Researcher: A phenylalanine lies on a strand in this site, with a glutamate close by on either side. The target is a dinitrogenase iron-molybdenum cofactor biosynthesis protein from Eubacteriales, or possibly one domain of it, and the binder is a nanobody.

The target sequence: MTYRVALASSDGIVVNRHFGKSEKFQIYEVNDEHEAKFIEERENTPSCQEFEHSEEALLKTIKVIKDCRVVFVSRIGAGAYDELRRHGIEAFEMVREVNEIIEKLKKTNIKYLS

The starting nanobody: QVQLQESGGGLVQAGGSLRLSCAASGRSISDFGTGWFRQAPGKEREFVAAVDGRFGNTYYADSVKGRFTISRDNAKNTVFLQMNSLKPEDTAVYYCAGGAKLGGPLSEEFYDYWGKGTQVTVSS

Folding the sequences together gives this model.
């Protein structure tokens, strides 16, 4: 199984951005053959500044990562979390190095993420 | 800092029930996600069930769905695993583990806090 991972990072090294304030997402592709590769960095207009009163702004940010199964952020609000889950995207709050997360994901069985 | 202590293990006949407890100290269970893992002799440790700290979402391994229920009592700072319809294949040491506050179960390497384990033995 191959899936994509989004990581909210300002420097490509550490997951350090709130979902709603992230201007960049690092995109990796991971499979269950212990392989991972960097795909691209995606630009995003932060949804937090637009989100206060607009589901439309949140949906634009989700569209940037709609091909991803999981997203790693430093923080996420309940509304954004619920909307991501509705789109089949599981959000994780953790501040760790991108490479550490990716290496550990190679051994994860994501089928338990409903 | 965070310490996890399992209890409630023991010997039970097939078809029986046990309730495991994981008492946490040092931090509130609402501040981290709690999972149960188990290891049978000669096998790798495997995921059983988890509940996240933020919203209380629950997750189960396919082998235990419908038989096991994970729950929390925030006032007691304790996570429970109710195990019903036990089978000999459920025999293992059960570990409580603490990890990310939000999100479903990942590999064991994402879990920072681990209890010492409690033995569950299901006789046929």
């Amino acid at each position: 199984m191959t899936y994509r991972v989004a990581l909210a990072s300002s420097d490509g090294i550490v997951v350090n951005r709130h979902f709603g304030k992230s201007e960049k997402f690092q995109i990796y592709e991971v499979n269950d053959e212990h392989e991972a590769k960097f795909i691209e960095e995606r630009e995003n207009t932060p949804s937090c500044q637009e989100f206060e009163h607009s589901e439309e702004a949140l949906l634009k940010t989700i569209k940037v990562i709609k091909d991803c199964r999981v997203v790693f952020v430093s923080r996420i609000g309940a509304g954004a979390y619920d909307e991501l889950r509705r789109h089949g995207i599981e959000a994780f709050e953790m501040v760790r190095e991108v490479n550490e997360i990716i290496e550990k994901l190679k051994k994860t069985n994501i089928k338990y993420l409903s | 800092q965070v310490q996890l202590q399992e209890s409630g293990g023991g010997l039970v006949q097939a078809g029986g029930s046990l309730r495991l407890s994981c008492a946490a100290s040092g931090r509130s269970i609402s501040d981290f996600g709690t999972g149960w893992f188990r290891q049978a002799p000669g096998k790798e440790r495997e995921f059983v069930a988890a509940v996240d700290g933020r919203f209380g979402n629950t997750y189960y391994a396919d082998s235990v769905k419908g038989r096991f229920t994970i729950s929390r009592d925030n006032a007691k700072n304790t996570v429970f695993l109710q195990m019903n319809s036990l089978k000999p294949e459920d025999t293992a040491v059960y570990y409580c583990a603490g990890g990310a506050k939000l999100g479903g179960p990942l590999s064991e390497e994402f879990y920072d806090y681990w209890g010492k384990g409690t033995q569950v033995t299901v006789s046929s």

How do the two meet?

Modeller: Every structure and outcome here is computed, with no experimental measurement behind it. Numbering runs sequentially along each chain, without an antibody scheme. The binder's CDR3 loop meets the target strand from E90 to M94 and the helix carrying K104 and L105. CDR2 reaches the target's I76, A78, Y81 and E93, while the framework touches its Y112.

Researcher: What does F110A in CDR3 do?

Modeller: Predicted affinity decreases sharply. The binder's F110 ring rests among the target's M94, I101, K104 and L105, and its backbone hydrogen-bonds to R96. With alanine, no reliable complex emerges. A methyl group probably covers too little of that largely nonpolar patch.

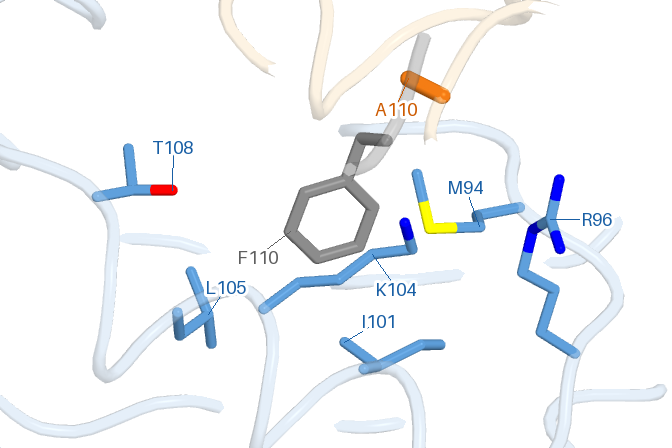
F110A near the target's M94, I101 and L105, with the old side chain gray, the new one orange and target residues blue. Throughout, dashed lines are the polar contacts of just the one model drawn; the description keeps to bonds found in a majority of the models.

Researcher: How about G104D with S107L, in the same loop?

Modeller: That design ranks far worse than the start. The binder's G104 backbone originally hydrogen-bonds to the target's E90, and S107 bonds to the target's K104 and T108. The variant cannot be placed with confidence. Both changes add bulk, and either could be responsible.

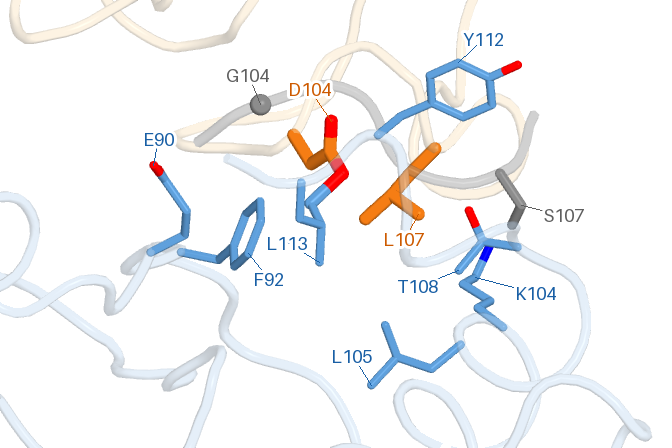
G104D and S107L, with the target's E90, F92, K104 and T108.

Researcher: And R54T in CDR2 with G103S in CDR3?

Modeller: This is expected to be a weaker binder. R54 forms a salt bridge with the target's E93 and a hydrogen bond to its I76 backbone, despite lying near its positive R75. Threonine offers only a hydrogen bond to E93. Binder position 103 hardly meets the target either way, so losing arginine is the likelier cause.

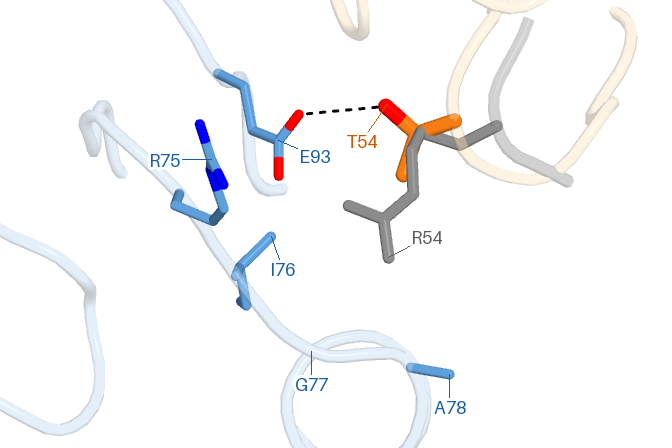
R54T beside the target's R75, I76 and E93.

Researcher: What happens with G104D alone?

Modeller: It is expected to reduce affinity greatly. There is again no dependable pose in which to look for the bond to the target's E90, and this change suffices without S107L. Aspartate may be repelled by E90, or the loop may need glycine's small size and backbone freedom.

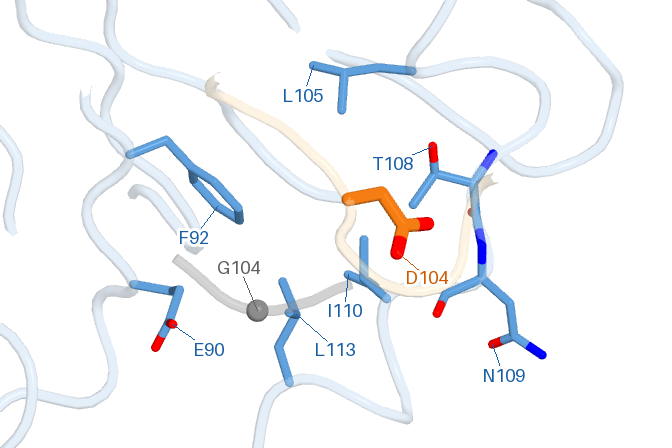
G104D laid onto the starting pose, near the target's E90, F92 and L113.

Researcher: Suppose F55I in CDR2 joins G103M and S107V in CDR3.

Modeller: The design ranks far worse. It gives up an aromatic ring against the target's A78 and Y81 and a serine hydroxyl bonded to its K104 backbone, while adding bulk at binder position 103. The resulting arrangement is too uncertain to show which matters most.

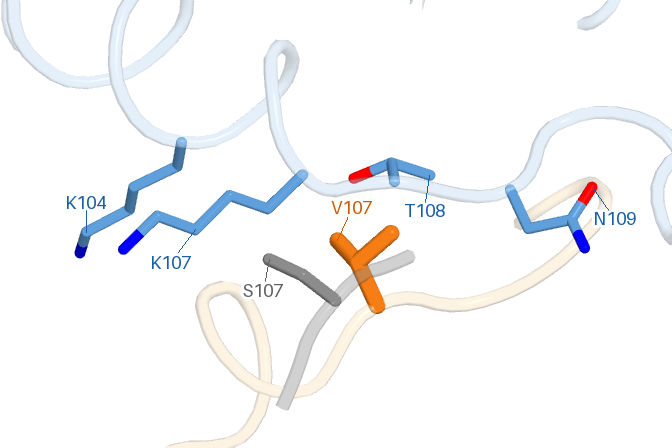
S107V laid onto the starting pose, beside the target's K104, K107 and T108.

Researcher: What about S107A by itself?

Modeller: Predicted affinity decreases. Alanine still leans on the target's T108, but the hydrogen bonds to K104 and T108 disappear. Farther away, the binder's N57 loses its bond to the target's Y81, and R54 gains contact with the target's R75. Serine's hydroxyl probably suits this spot because backbone groups near a helix end need hydrogen-bond partners.

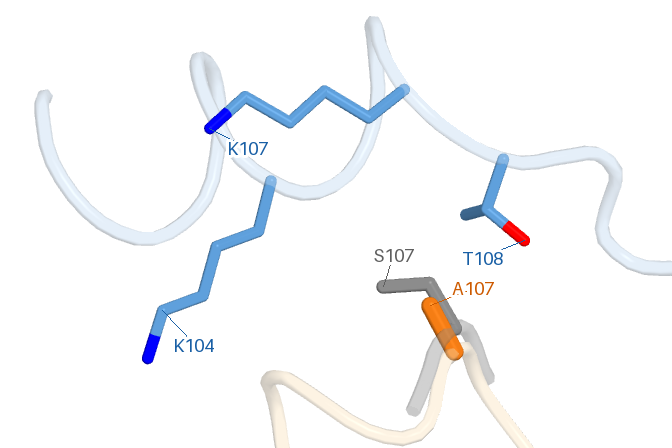
S107A with the target's K104, K107 and T108.

Researcher: How do Y59H in CDR2 and E109I in CDR3 fare?

Modeller: Together they are expected to reduce affinity. The binder's Y59 hydrogen-bonds to the target's R85 and E90, which the shorter histidine only grazes. The N57 bond to the target's Y81 also goes, although CDR2 gains some packing. I109 keeps the same contacts with the target's K104, so I suspect Y59H, though it is not isolated.

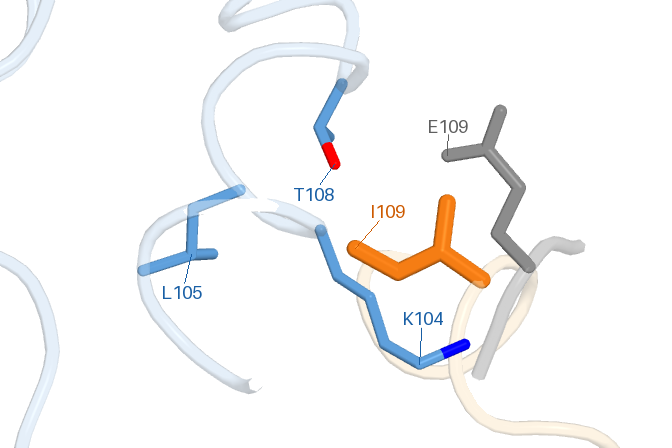
E109I near the target's K104, L105 and T108, with the old binder laid onto the new pose.

Researcher: Take R54K and F55W in CDR2, with L102I in CDR3.

Modeller: That combination ranks worse. Lysine retains the bonds to the target's I76 and E93, tryptophan extends the packing to its I76 and G77, and isoleucine still meets its Y81 and E93. Arginine's packing against E93 and the binder's N57 hydrogen bond are lost, but the contacts do not clearly explain the decline.

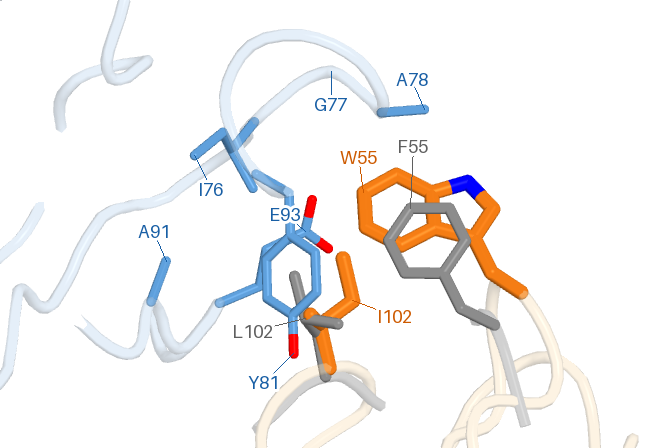
L102I and F55W among the target's I76, A78, Y81 and E93.

Researcher: What comes of R54G, S107A and F110Y?

Modeller: The result is expected to be a much weaker binder, with no trustworthy pose. Glycine cannot form the salt bridge to the target's E93, and S107A is already unfavorable alone. Tyrosine would bring a hydroxyl to the patch around the target's M94, but its separate effect is unknown.

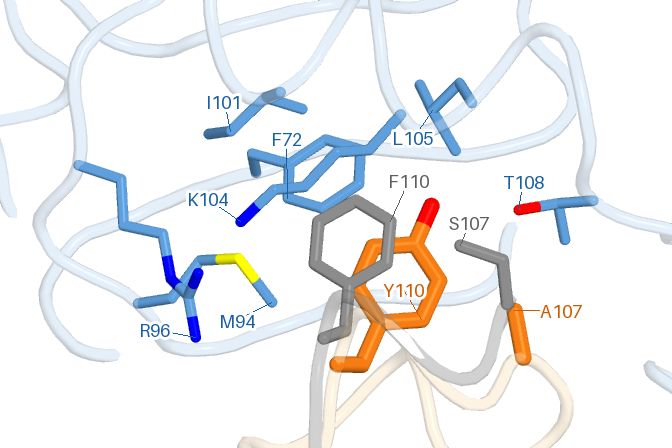
F110Y and S107A laid onto the starting pose, with the target's F72, M94, K104 and T108.

Researcher: And R54D paired with L106M in CDR3?

Modeller: Predicted affinity decreases. Aspartate puts a negative charge beside the target's E93, plausibly turning attraction into repulsion. Where the binder's L106 touches the target's F92 and T108, methionine instead lies against Y112 and forms a backbone-to-backbone hydrogen bond with it. Packing shifts elsewhere, and the binder's N57 and Y59 lose bonds to the target's Y81 and E90, so charge may be only part of the reason.

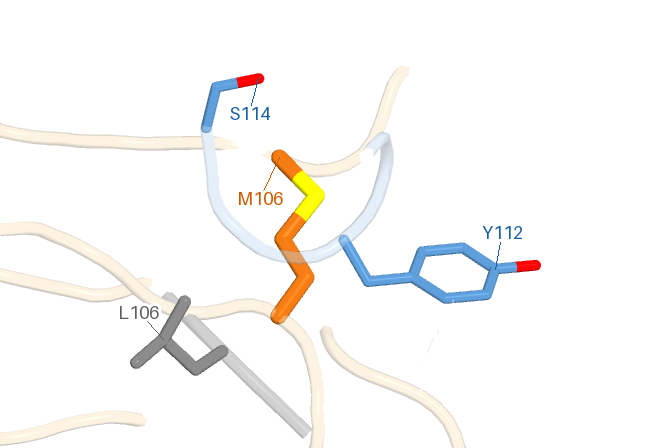
L106M by the target's Y112 and S114, with the old binder laid onto the new pose.

Researcher: How does a design with L106Y, S107Q and F110D compare?

Modeller: It ranks far worse than the start, which is still the working design. Its binding geometry is unresolved. Replacing a ring with a charge beside the target's M94 and L105 is probably costly, and the two larger side chains could also crowd its T108.

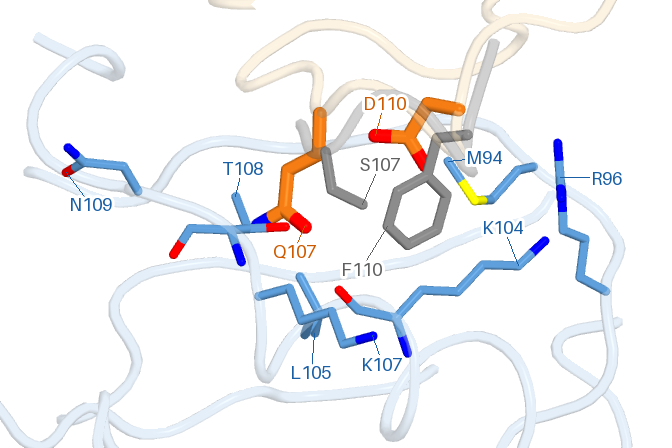
F110D and S107Q laid onto the starting pose, near the target's M94, K104, L105 and T108.

Researcher: What about D31E in CDR1, with A100P and L106Q in CDR3?

Modeller: This ranks better and becomes the working design. Binder position 31 has no lasting target contact before or after. Proline rests on the target's M94, which alanine only brushes. Glutamine trades leucine's contacts for packing and a backbone hydrogen bond with the target's Y112. The binder's P105 and F110 now reach the target's F92 and F72 respectively, while Y59 loses its bond to the target's E90. A better-seated CDR3 may explain the gain, but similar shifts appear in the weaker-ranked L106M design, and no single change can take the credit.

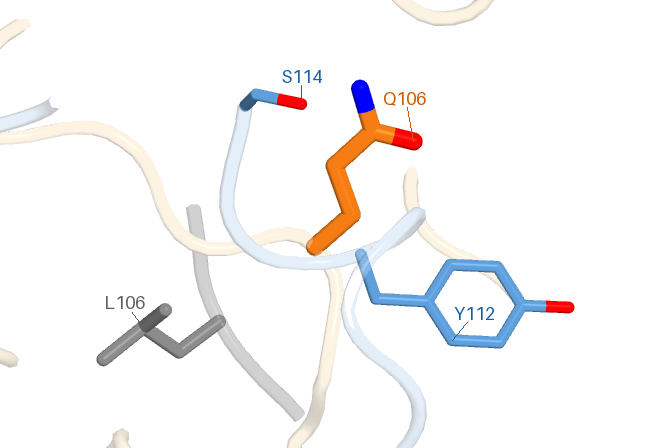
L106Q by the target's Y112 and S114, with the old binder laid onto the new pose.

Researcher: From there, what do R54Y, P100K and F110L do?

Modeller: They are expected to reduce affinity greatly, leaving no convincing model of the complex. Tyrosine lacks the charge that pairs with the target's E93, lysine puts a charge near its M94, and leucine offers less surface to its F72 and L105. Any of these could contribute.

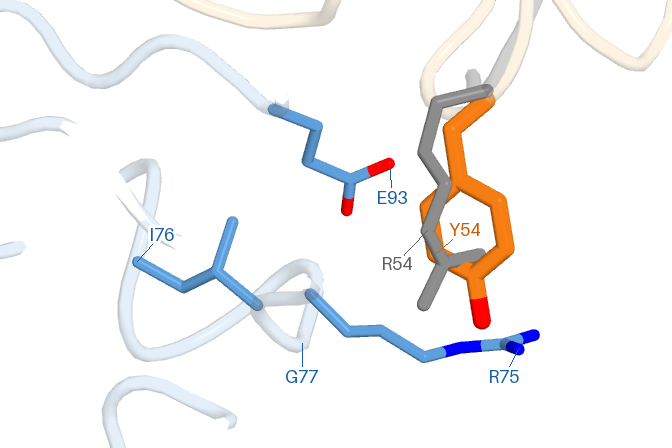
R54Y laid onto the earlier pose, near the target's R75, I76 and E93.

Researcher: And P105K alone, in CDR3?

Modeller: Predicted affinity increases, so this change is carried forward. Proline lies against the target's F92, whereas lysine forms a salt bridge with its E90 and touches S114, though it also approaches the positive R85. The binder's F110 gains the target's F92 and loses L113. The benefit could come from the charge pair or from releasing proline's constraint on the backbone.

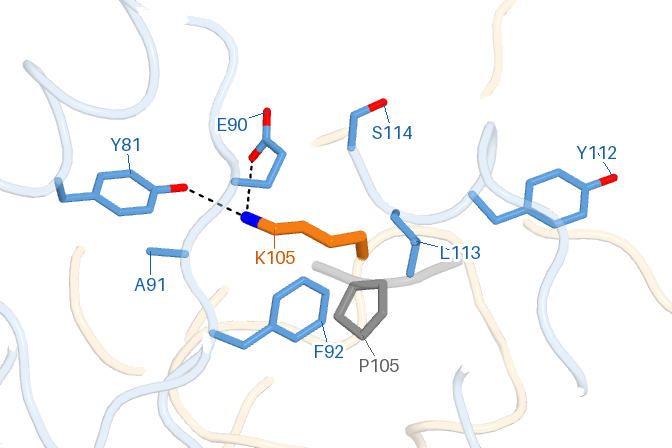
P105K with the target's E90, F92 and S114.

Researcher: What does L102Y do nearby?

Modeller: It ranks far worse than the working design. Tyrosine keeps leucine's packing against the target's Y81 and E93 and the backbone bond to E93, exchanging A91 for I76. However, the binder's R54 loses its salt bridge to E93 and its contact with the target's R75. The larger ring seems to displace that arginine, so a change can look acceptable locally while disturbing another loop.

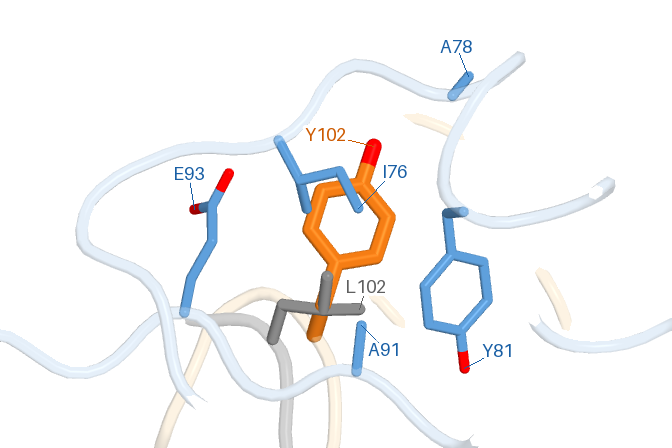
L102Y among the target's I76, Y81, A91 and E93.

Researcher: Suppose P100A is combined with K105G.

Modeller: That is expected to be a stronger binder, and it becomes the working design. The restored alanine only skims the target's E93 and M94, and glycine makes no steady contact, giving up the salt bridge to E90. Elsewhere, the binder's N57 regains its bond to the target's Y81, and F110 adds the target's T108. The local contacts do not explain the gain. Since designs with lysine and glycine both outrank those with proline at 105, loop freedom may matter more than charge.

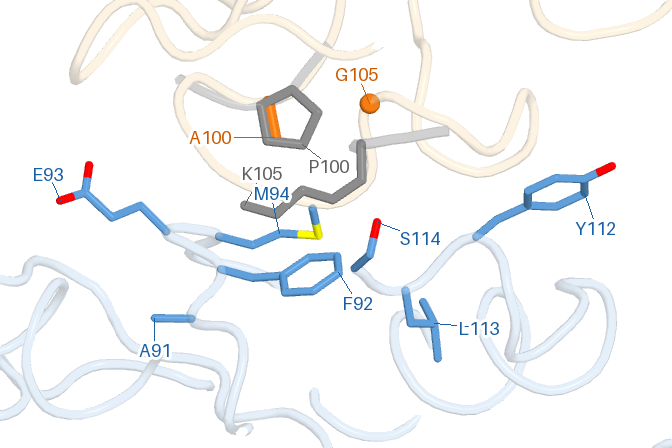
K105G and P100A with the target's F92, E93, M94 and S114.

Researcher: How about G104T with Q106N?

Modeller: Predicted affinity decreases steeply, and neither change is kept. Threonine, like glycine in the working design, just brushes the target's F92. Asparagine keeps glutamine's contact with the target's Y112 and adds a backbone bond there, so the contacts do not account for the drop. Taken with G104D, it suggests that binder position 104 needs glycine, although Q106N may contribute.

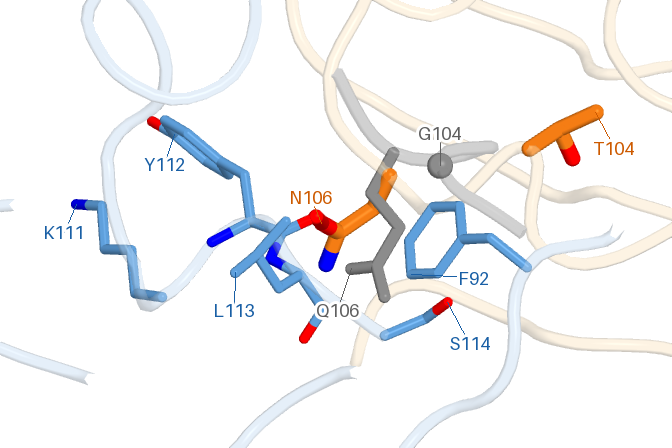
Q106N and G104T near the target's F92, Y112 and L113.

Researcher: Which design is best overall?

Modeller: The one reached through P100A and K105G, which ranks far better than the start and has a confidently predicted interface. Its net changes are D31E, P105G and L106Q.

Its sequence: QVQLQESGGGLVQAGGSLRLSCAASGRSISEFGTGWFRQAPGKEREFVAAVDGRFGNTYYADSVKGRFTISRDNAKNTVFLQMNSLKPEDTAVYYCAGGAKLGGGQSEEFYDYWGKGTQVTVSS

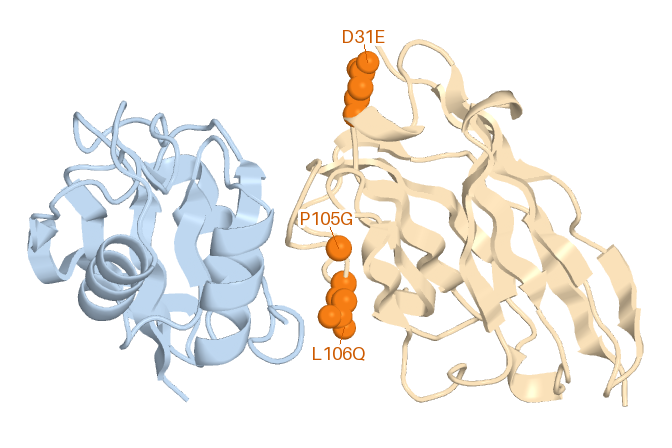
The final complex, with the target pale blue, the binder pale orange and side chains that differ from the start as orange spheres.

Researcher: So what does this target want from a binder?

Modeller: The predictions favor phenylalanine at binder position 110, covering the target's F72, F92, M94 and L105, and serine at 107, hydrogen-bonding by the target's T108. They favor leucine at 102 against the target's Y81 and E93, leaving room for arginine at 54 to pair with E93, although that arginine is never changed alone. The binder's F55 and N57 add contacts at the target's Y81, and its D112 pairs with the target's R96.

Within CDR3, the favored stretch is glycine at 104 and 105, then glutamine at 106 against the target's Y112, with the latter two supported only in combinations. The predictions argue against a small or charged residue at 110, losing the hydroxyl at 107, a bulky ring at 102, an acid at 54, or adding a side chain at 104.